Engineer: The target is an Apple domain-containing protein from Aphanomyces.

Target sequence: MSVESCGVLEPNTDYVGNDIASVAGATTSDCCQACQSERTCNAYSQSQGKCYLKSGRSTVSTVSGVTSARVNKCSTVEVGVDYVGNDLASAAAPSAQDCCAFCRNTNGCNAYTYGWGTCFLKTAKGATRANSAAQSATVVA

Starting minibinder sequence: DKQKKVLKKFKKFMKKFKIKLKKNIMYSFDENGNYYFFAQDKKDGSIITAIYDTKKEEFIFSPKVKI

The predicted pose of the binder on its target:
Amino acid sequence: MSVESCGVLEPNTDYVGNDIASVAGATTSDCCQACQSERTCNAYSQSQGKCYLKSGRSTVSTVSGVTSARVNKCSTVEVGVDYVGNDLASAAAPSAQDCCAFCRNTNGCNAYTYGWGTCFLKTAKGATRANSAAQSATVVA
Amino acid sequence: DKQKKVLKKFKKFMKKFKIKLKKNIMYSFDENGNYYFFAQDKKDGSIITAIYDTKKEEFIFSPKVKI
């Protein structure tokens, strides 16, 4: 795959909230695959033979035996690049990775630019412009 | 379960304004103690976003929320 599909494993860590579904899964690889198959899934927590699929990474909690990770379903972030126009919606967020999750949970969203604590959700990438405050990516899977 | 209490406050506030939300209410949390809510109005899919400031114990709602 041309983009990173699953993020760094966080052992003994639970993502609290943002739940969308649970499925059987004995390994983090099972959970990564299950999350990739769910359109709105962008993170998971694996515990005791189950995958808890999440719309995004949330508040973390230290819990022995739980392993969690983000599942990246957007292109590699273009740092210093603004995608101009095609605005659909905006939302405050603490990171660019949150923008990917928000975009994938918004009908018609295919790209984002993150800057000044805000996700600018977009229907398409559009033209690009250099902007040192911006981080942009497209939805891929 | 501070995150569960904050989520309940968000839902209660939306209910007070007669806004029904789609099931997939998302939030993120930063190291400064802010919760970033991202939700959609069930009626038309409009994006509803808000920040809960845990230090001030108050919501800052986006322009898309009718209050």

Analyst: All structures and binding effects here are computed estimates, untested by experiment.

Engineer: True or false: with valine in place of Phe29 and isoleucine in place of Gln40, the binder is predicted to bind less tightly than the starting design.

Analyst: False; predicted binding is far tighter, and both edits are kept. On the binder's first strand, the smaller Val29 still rests against target Thr59. On the second, Ile40 gives up glutamine's hydrogen bond to the backbone of target Asn105. These contacts don't explain the gain.

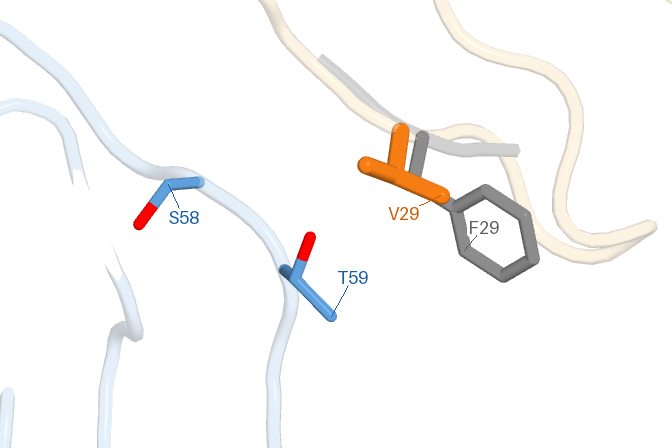
Valine in place of Phe29 near target Ser58 and Thr59, with the old side chain gray, the new one orange and target residues blue. Here and below, any dashes link polar atoms that lie close in one sampled model; a bond that most other predictions lack is treated as absent in the text.

Engineer: Tell me whether leucine in place of Tyr36, with tyrosine in place of Val65, binds better or worse than the best design so far.

Analyst: Far worse, by prediction. Binder Tyr36 normally covers target Ala92, Ala93 and Pro94, while loop residue Val65 meets target Ala89. The variant cannot be placed reliably on the target, so its contacts are unknown.

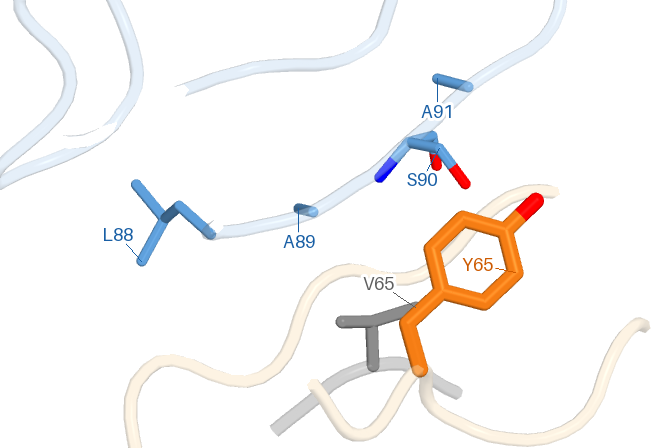
Tyrosine in place of Val65, with target Leu88 through Ala91.

Engineer: Summarise the binding consequence of aspartate in place of Gln3.

Analyst: Greatly enhanced predicted binding, so Asp3 carries forward. In the binder's first helix, glutamine leans on target Val16, whereas aspartate hydrogen-bonds to the backbone and side chain of target Thr59. Binder Tyr27, Ser28 and Val29 also gain hydrogen bonds to target Asn18, Arg70 and Arg57, respectively. The short carboxylate may anchor the helix and help seat the first strand.

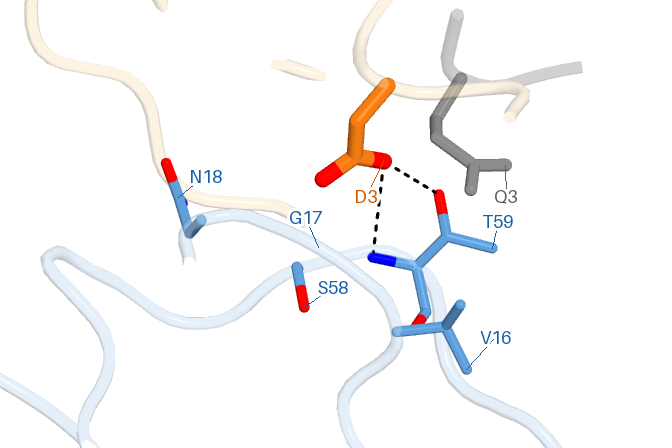
Aspartate in place of Gln3, with target Val16, Asn18 and Thr59.

Engineer: Categorise lysine in place of Asp3: affinity-enhancing, affinity-reducing or affinity-neutral.

Analyst: Strongly affinity-reducing in the model. Lysine lies against target Val16 and Thr59, but its amine cannot accept hydrogen bonds as aspartate does. The Thr59 bonds disappear, along with the strand bonds that accompany Asp3.

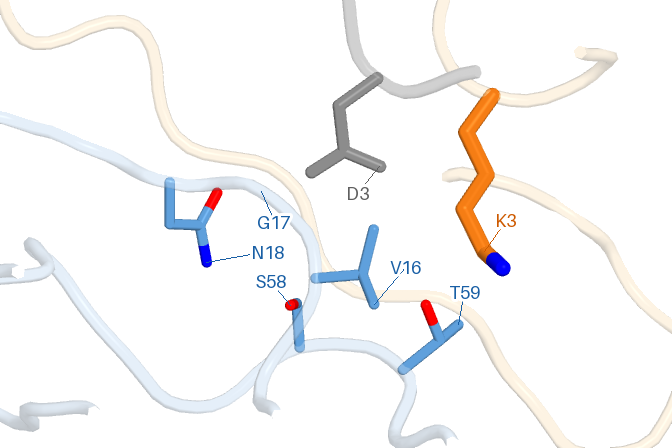
Lysine in place of Asp3, with target Val16, Asn18 and Thr59.

Engineer: Any binding benefit from glycine in place of Lys18 and glutamine in place of Ile40?

Analyst: None; the pair is a predicted liability. Binder loop position 18 makes no lasting contact either way, and Gln40 only grazes target Asn105 and Thr106, without recovering its original hydrogen bond. The binder's tail loses its packing against target Leu88 and Ala89. Either edit could be responsible.

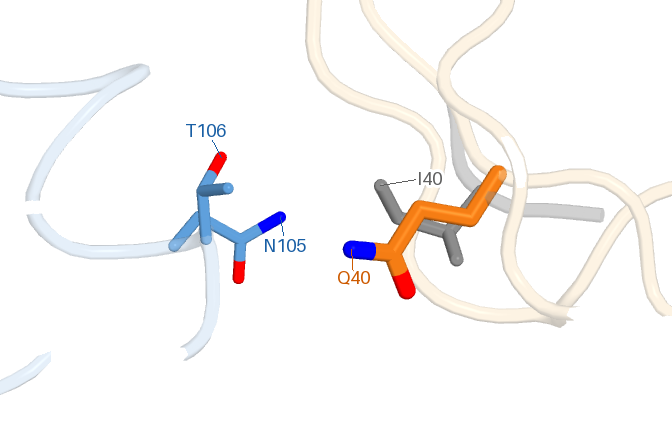
Glutamine in place of Ile40, with target Asn105 and Thr106.

Engineer: True or false: threonine in place of Asn24, with tryptophan in place of Tyr36, weakens binding.

Analyst: True, modelled binding is far weaker. Thr24 loses the binder loop's hydrogen bond to target Asn105. Trp36 keeps tyrosine's contacts and reaches target Gly117, yet the first strand loses bonds to target Asn18, Arg57 and Arg70. The larger ring or the altered loop may shift the binder.

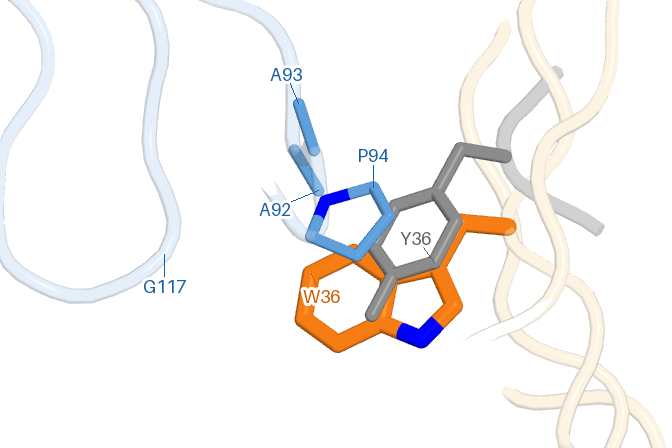
Tryptophan in place of Tyr36, with target Ala92, Ala93, Pro94 and Gly117.

Engineer: Is binding better or worse with threonine in place of Asn24 and tyrosine in place of Glu31?

Analyst: It is predicted to be far worse. These binder loop positions lose, respectively, the bond to target Asn105 and a faint touch on target Arg57. Thr24 is shared with the previous trial, which casts suspicion on it without isolating it.

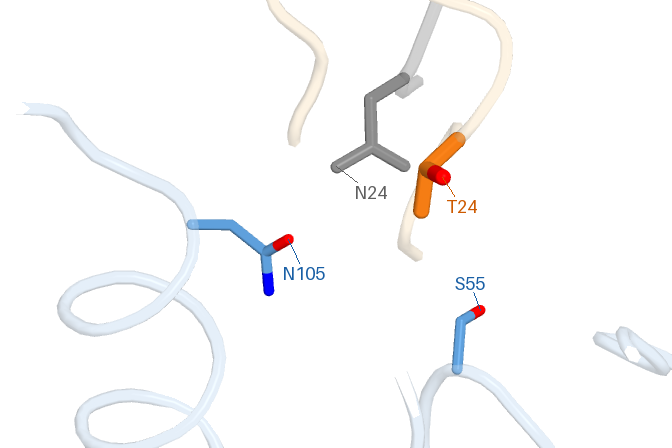
Threonine in place of Asn24, with target Ser55 and Asn105.

Engineer: Summarise the effect of tryptophan in place of Tyr27 and arginine in place of Lys66.

Analyst: Reduced predicted binding. On the first strand, Trp27 keeps its backbone bond to target Asn18 but trades tyrosine's side-chain bond there for one to target Thr59. Neighbouring bonds to target Arg57 and Arg70 go, perhaps because the bulkier ring displaces the strand. Binder position 66 has no stable contact with either side chain.

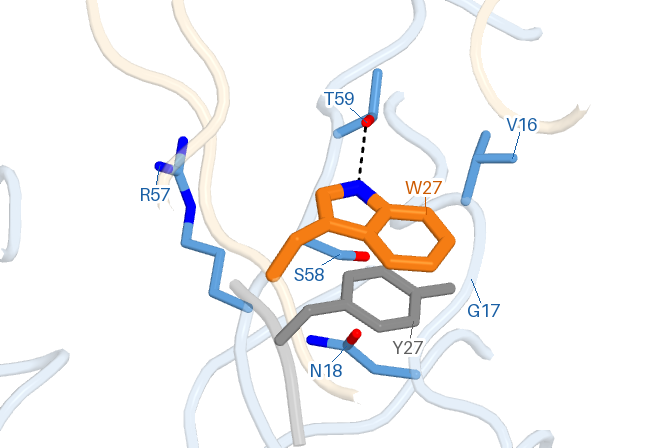
Tryptophan in place of Tyr27, with target Gly17, Asn18 and Thr59.

Engineer: Categorise the effect on affinity of phenylalanine in place of Tyr35 and glycine in place of Ser62.

Analyst: Affinity-enhancing, as computed, and both join the best design so far. On the second strand, Phe35 lacks the hydroxyl that bonds to target Thr59 and now only brushes it. Binder loop position 62 has no persistent contact before or after. The contacts leave this gain unexplained.

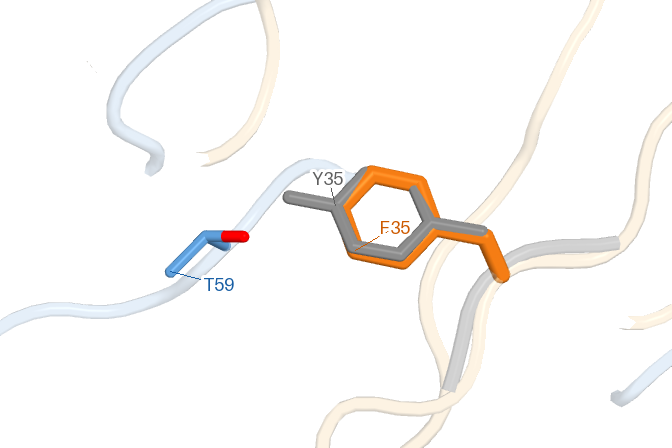
Phenylalanine in place of Tyr35, with target Thr59.

Engineer: Any benefit from arginine in place of Lys2 and valine in place of Tyr27?

Analyst: None; a large loss is predicted. Val27 keeps only its backbone bond to target Asn18, lacking tyrosine's reach and hydroxyl. In the helix, Arg2 loses lysine's light touch on target Thr59. Nearby bonds to target Arg57, Thr59 and Arg70 also drop away.

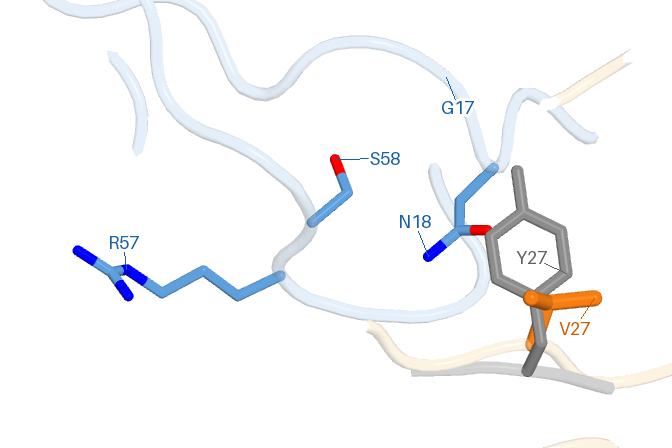
Valine in place of Tyr27, with target Gly17, Asn18, Arg57 and Ser58.

Engineer: True or false: threonine in place of Asp3 binds less tightly than the best design so far.

Analyst: True, far less tightly by prediction. Thr3 has no settled target contact, and the first strand loses bonds to target Asn18 and Arg70. Being small and polar seems insufficient to replace aspartate at target Thr59.

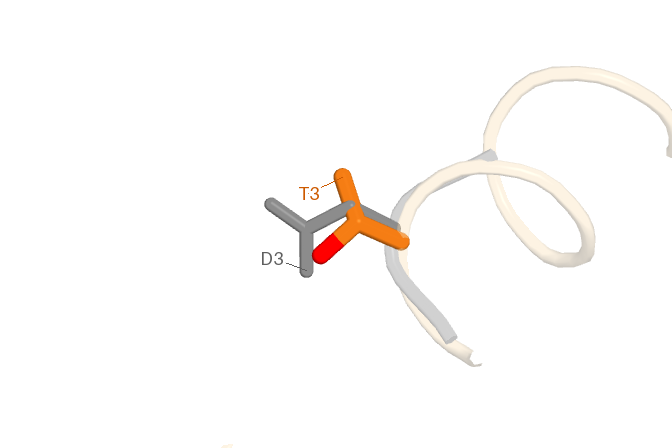
Threonine in place of Asp3, with the old binder overlaid on the new pose and no target residue near enough to draw.

Engineer: Tell me whether methionine in place of Lys2 and arginine in place of Tyr27 leave binding better or worse.

Analyst: Far worse in the model. Arg27 is long and can donate hydrogen bonds, yet like valine it retains only the backbone bond to target Asn18. Met2 makes no lasting contact, and binder Asp3 loses its bonds to target Thr59. Length alone apparently cannot replace tyrosine, though Met2 may contribute.

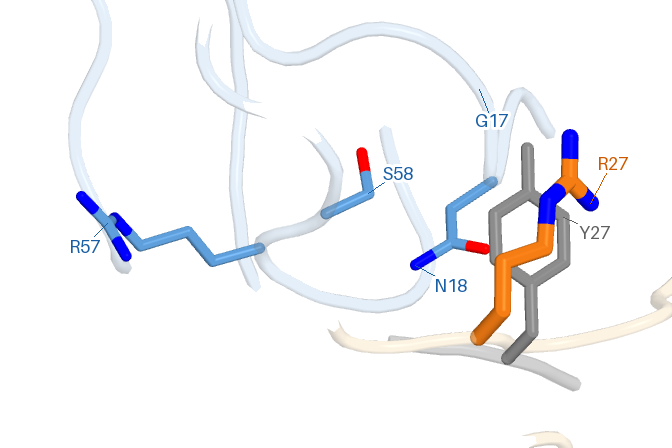
Arginine in place of Tyr27, with target Gly17, Asn18, Arg57 and Ser58.

Engineer: Summarise the consequence of serine in place of Asp3 and glutamine in place of Tyr27.

Analyst: Sharply reduced predicted binding. Ser3 bonds to the backbone of target Val60 instead of Thr59. Gln27 leaves target Asn18 and takes over binder Val29's backbone pairing with target Arg57. That suggests the strand slips into a less favorable alignment.

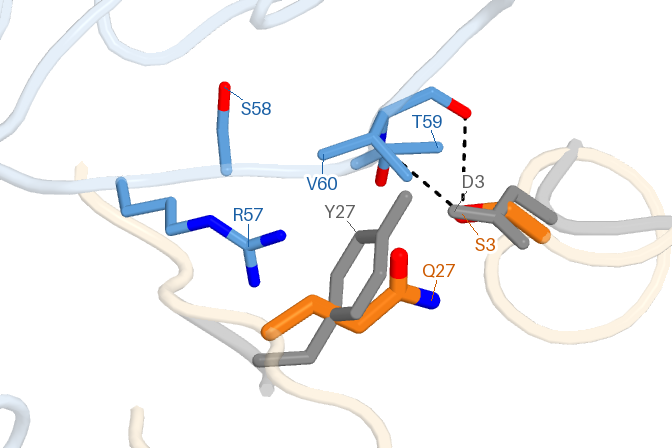
Glutamine in place of Tyr27 and serine in place of Asp3, with target Arg57 through Val60 and the old binder overlaid on the new pose.

Engineer: Categorise asparagine in place of Asp1 with isoleucine in place of Phe38.

Analyst: Affinity-neutral by prediction, and neither is kept. Binder position 1 has no regular partner either way. On the second strand, Phe38 spans target Ala91, Phe102 and Leu121, while isoleucine reaches only Phe102. Partial cover of this hydrophobic patch may suffice, even with binder Ser28's bond to target Arg70 gone.

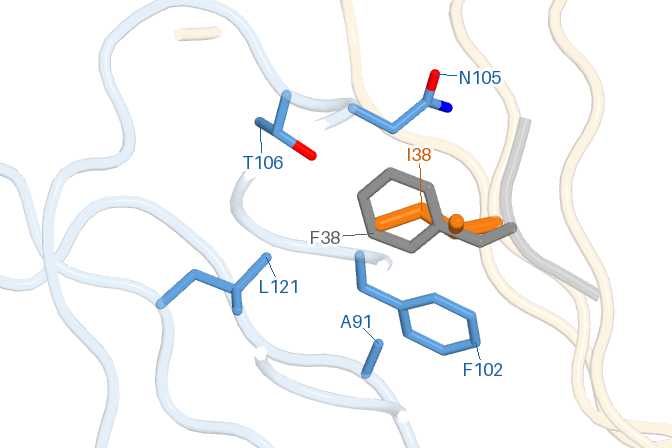
Isoleucine in place of Phe38, with target Ala91, Phe102 and Leu121.

Engineer: Any binding benefit from arginine in place of Asn24?

Analyst: No predicted benefit or harm, so asparagine stays. Arginine preserves the hydrogen bond to target Asn105 and adds packing there and on target Thr40. It also brings positive charge near target Arg39, and binder Tyr27 loses a bond to target Asn18. These effects may cancel.

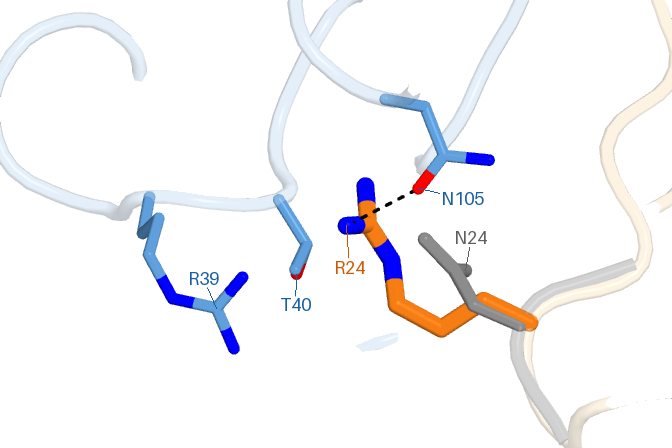
Arginine in place of Asn24, with target Arg39, Thr40 and Asn105.

Engineer: True or false: methionine in place of Phe38 loosens binding.

Analyst: False; computed binding is roughly equal, and Phe38 stays. Methionine leaves target Ala91 and Leu121 but lies against Phe102 and Asn105. As with isoleucine, hydrophobic contact with target Phe102 seems adequate without an aromatic ring.

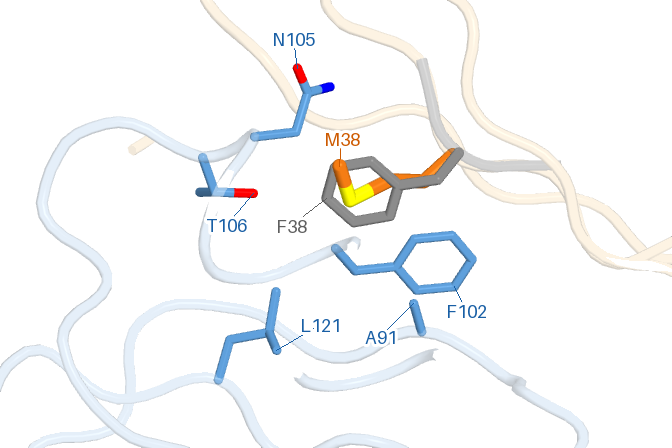
Methionine in place of Phe38, with target Ala91, Phe102, Asn105 and Leu121.

Engineer: Is binding better or worse with leucine in place of Asp3 and aspartate in place of Glu31?

Analyst: It is expected to be far worse. Leucine resembles aspartate in shape, but its side chain cannot hydrogen-bond and merely skims target Gly17 and Asn18. Asp31 loses a slight contact with target Arg57, and strand bonds to target Arg57 and Arg70 go. Earlier trials make Leu3 the likelier cause.

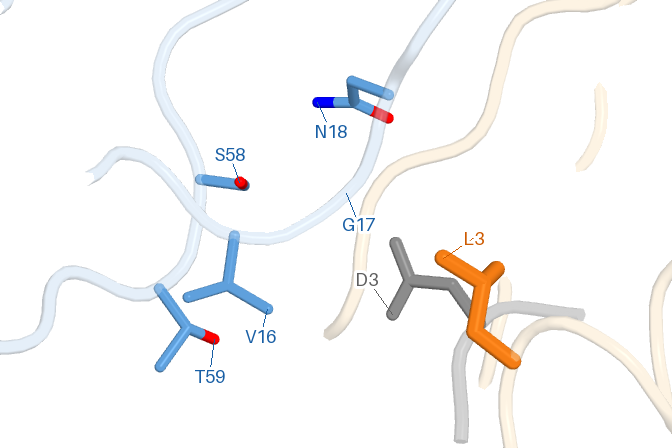
Leucine in place of Asp3, with target Gly17, Asn18 and Thr59.

Engineer: Summarise the effect of leucine in place of Asp1 and serine in place of Glu31.

Analyst: Essentially unaltered predicted binding, and neither carries forward. Binder position 1 still finds no stable partner, and Ser31 grazes target Arg57 as glutamate does. A negative charge at binder position 31 appears dispensable.

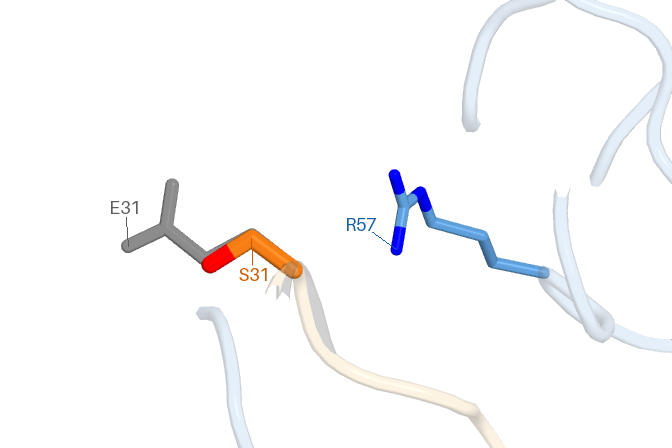
Serine in place of Glu31, with target Arg57.

Engineer: Categorise isoleucine in place of Asp3: does it enhance affinity, reduce it or neither?

Analyst: It greatly reduces predicted affinity. Isoleucine only brushes target Val16 and Thr59, and the binder also loses bonds to target Asn18, Arg70 and Asn105. Removing the carboxylate again seems to unsettle the wider interface.

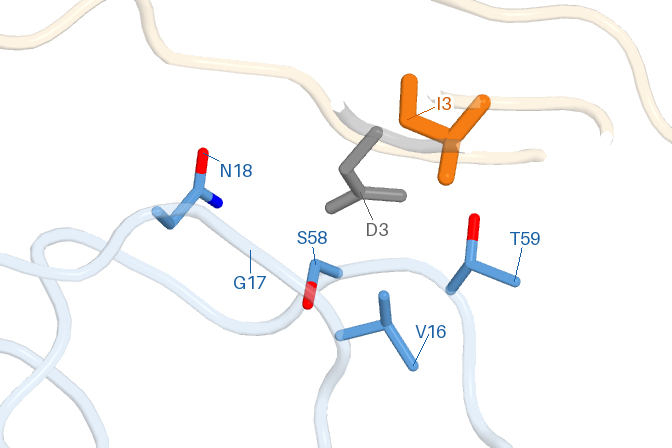
Isoleucine in place of Asp3, with target Val16, Asn18 and Thr59.

Engineer: Which design is best overall?

Analyst: The one from the ninth trial, carrying Asp3, Val29, Phe35, Ile40 and Gly62. It is predicted to bind far better than the start, with a confidently modelled interface.

Its sequence: DKDKKVLKKFKKFMKKFKIKLKKNIMYSVDENGNFYFFAIDKKDGSIITAIYDTKKEEFIFGPKVKI

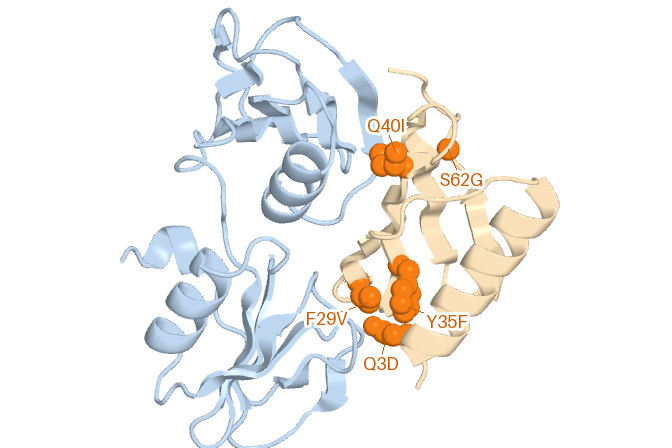
The whole final complex, with the target pale blue, the binder pale orange and side chains that differ from the start as orange spheres.

Engineer: What does this target want from a binder?

Analyst: The predictions favor aspartate at binder position 3, bonding to target Thr59, and tyrosine at 27, engaging target Asn18, although tyrosine's replacements all come with a second edit. Along the first strand, they favor a small polar Ser28 bonding to target Asp98 and Arg70, and Val29 pairing its backbone with target Arg57.

Nonpolar packing completes the modelled interface. Binder Met26 meets target Ala101 and Phe102, binder Tyr36 covers target Ala92 through Pro94, and the third strand and tail rest on target Leu88, Ala89, Ala91 and Ala92. Binder position 38 accepts phenylalanine, isoleucine or methionine against target Phe102, while position 24 accepts asparagine or arginine bonding to target Asn105.

The predictions argue against replacing binder Asp3 or Tyr27, or shifting the first strand. With less certainty, because the edits are paired, they also discourage threonine at 24 and leucine or tryptophan at 36.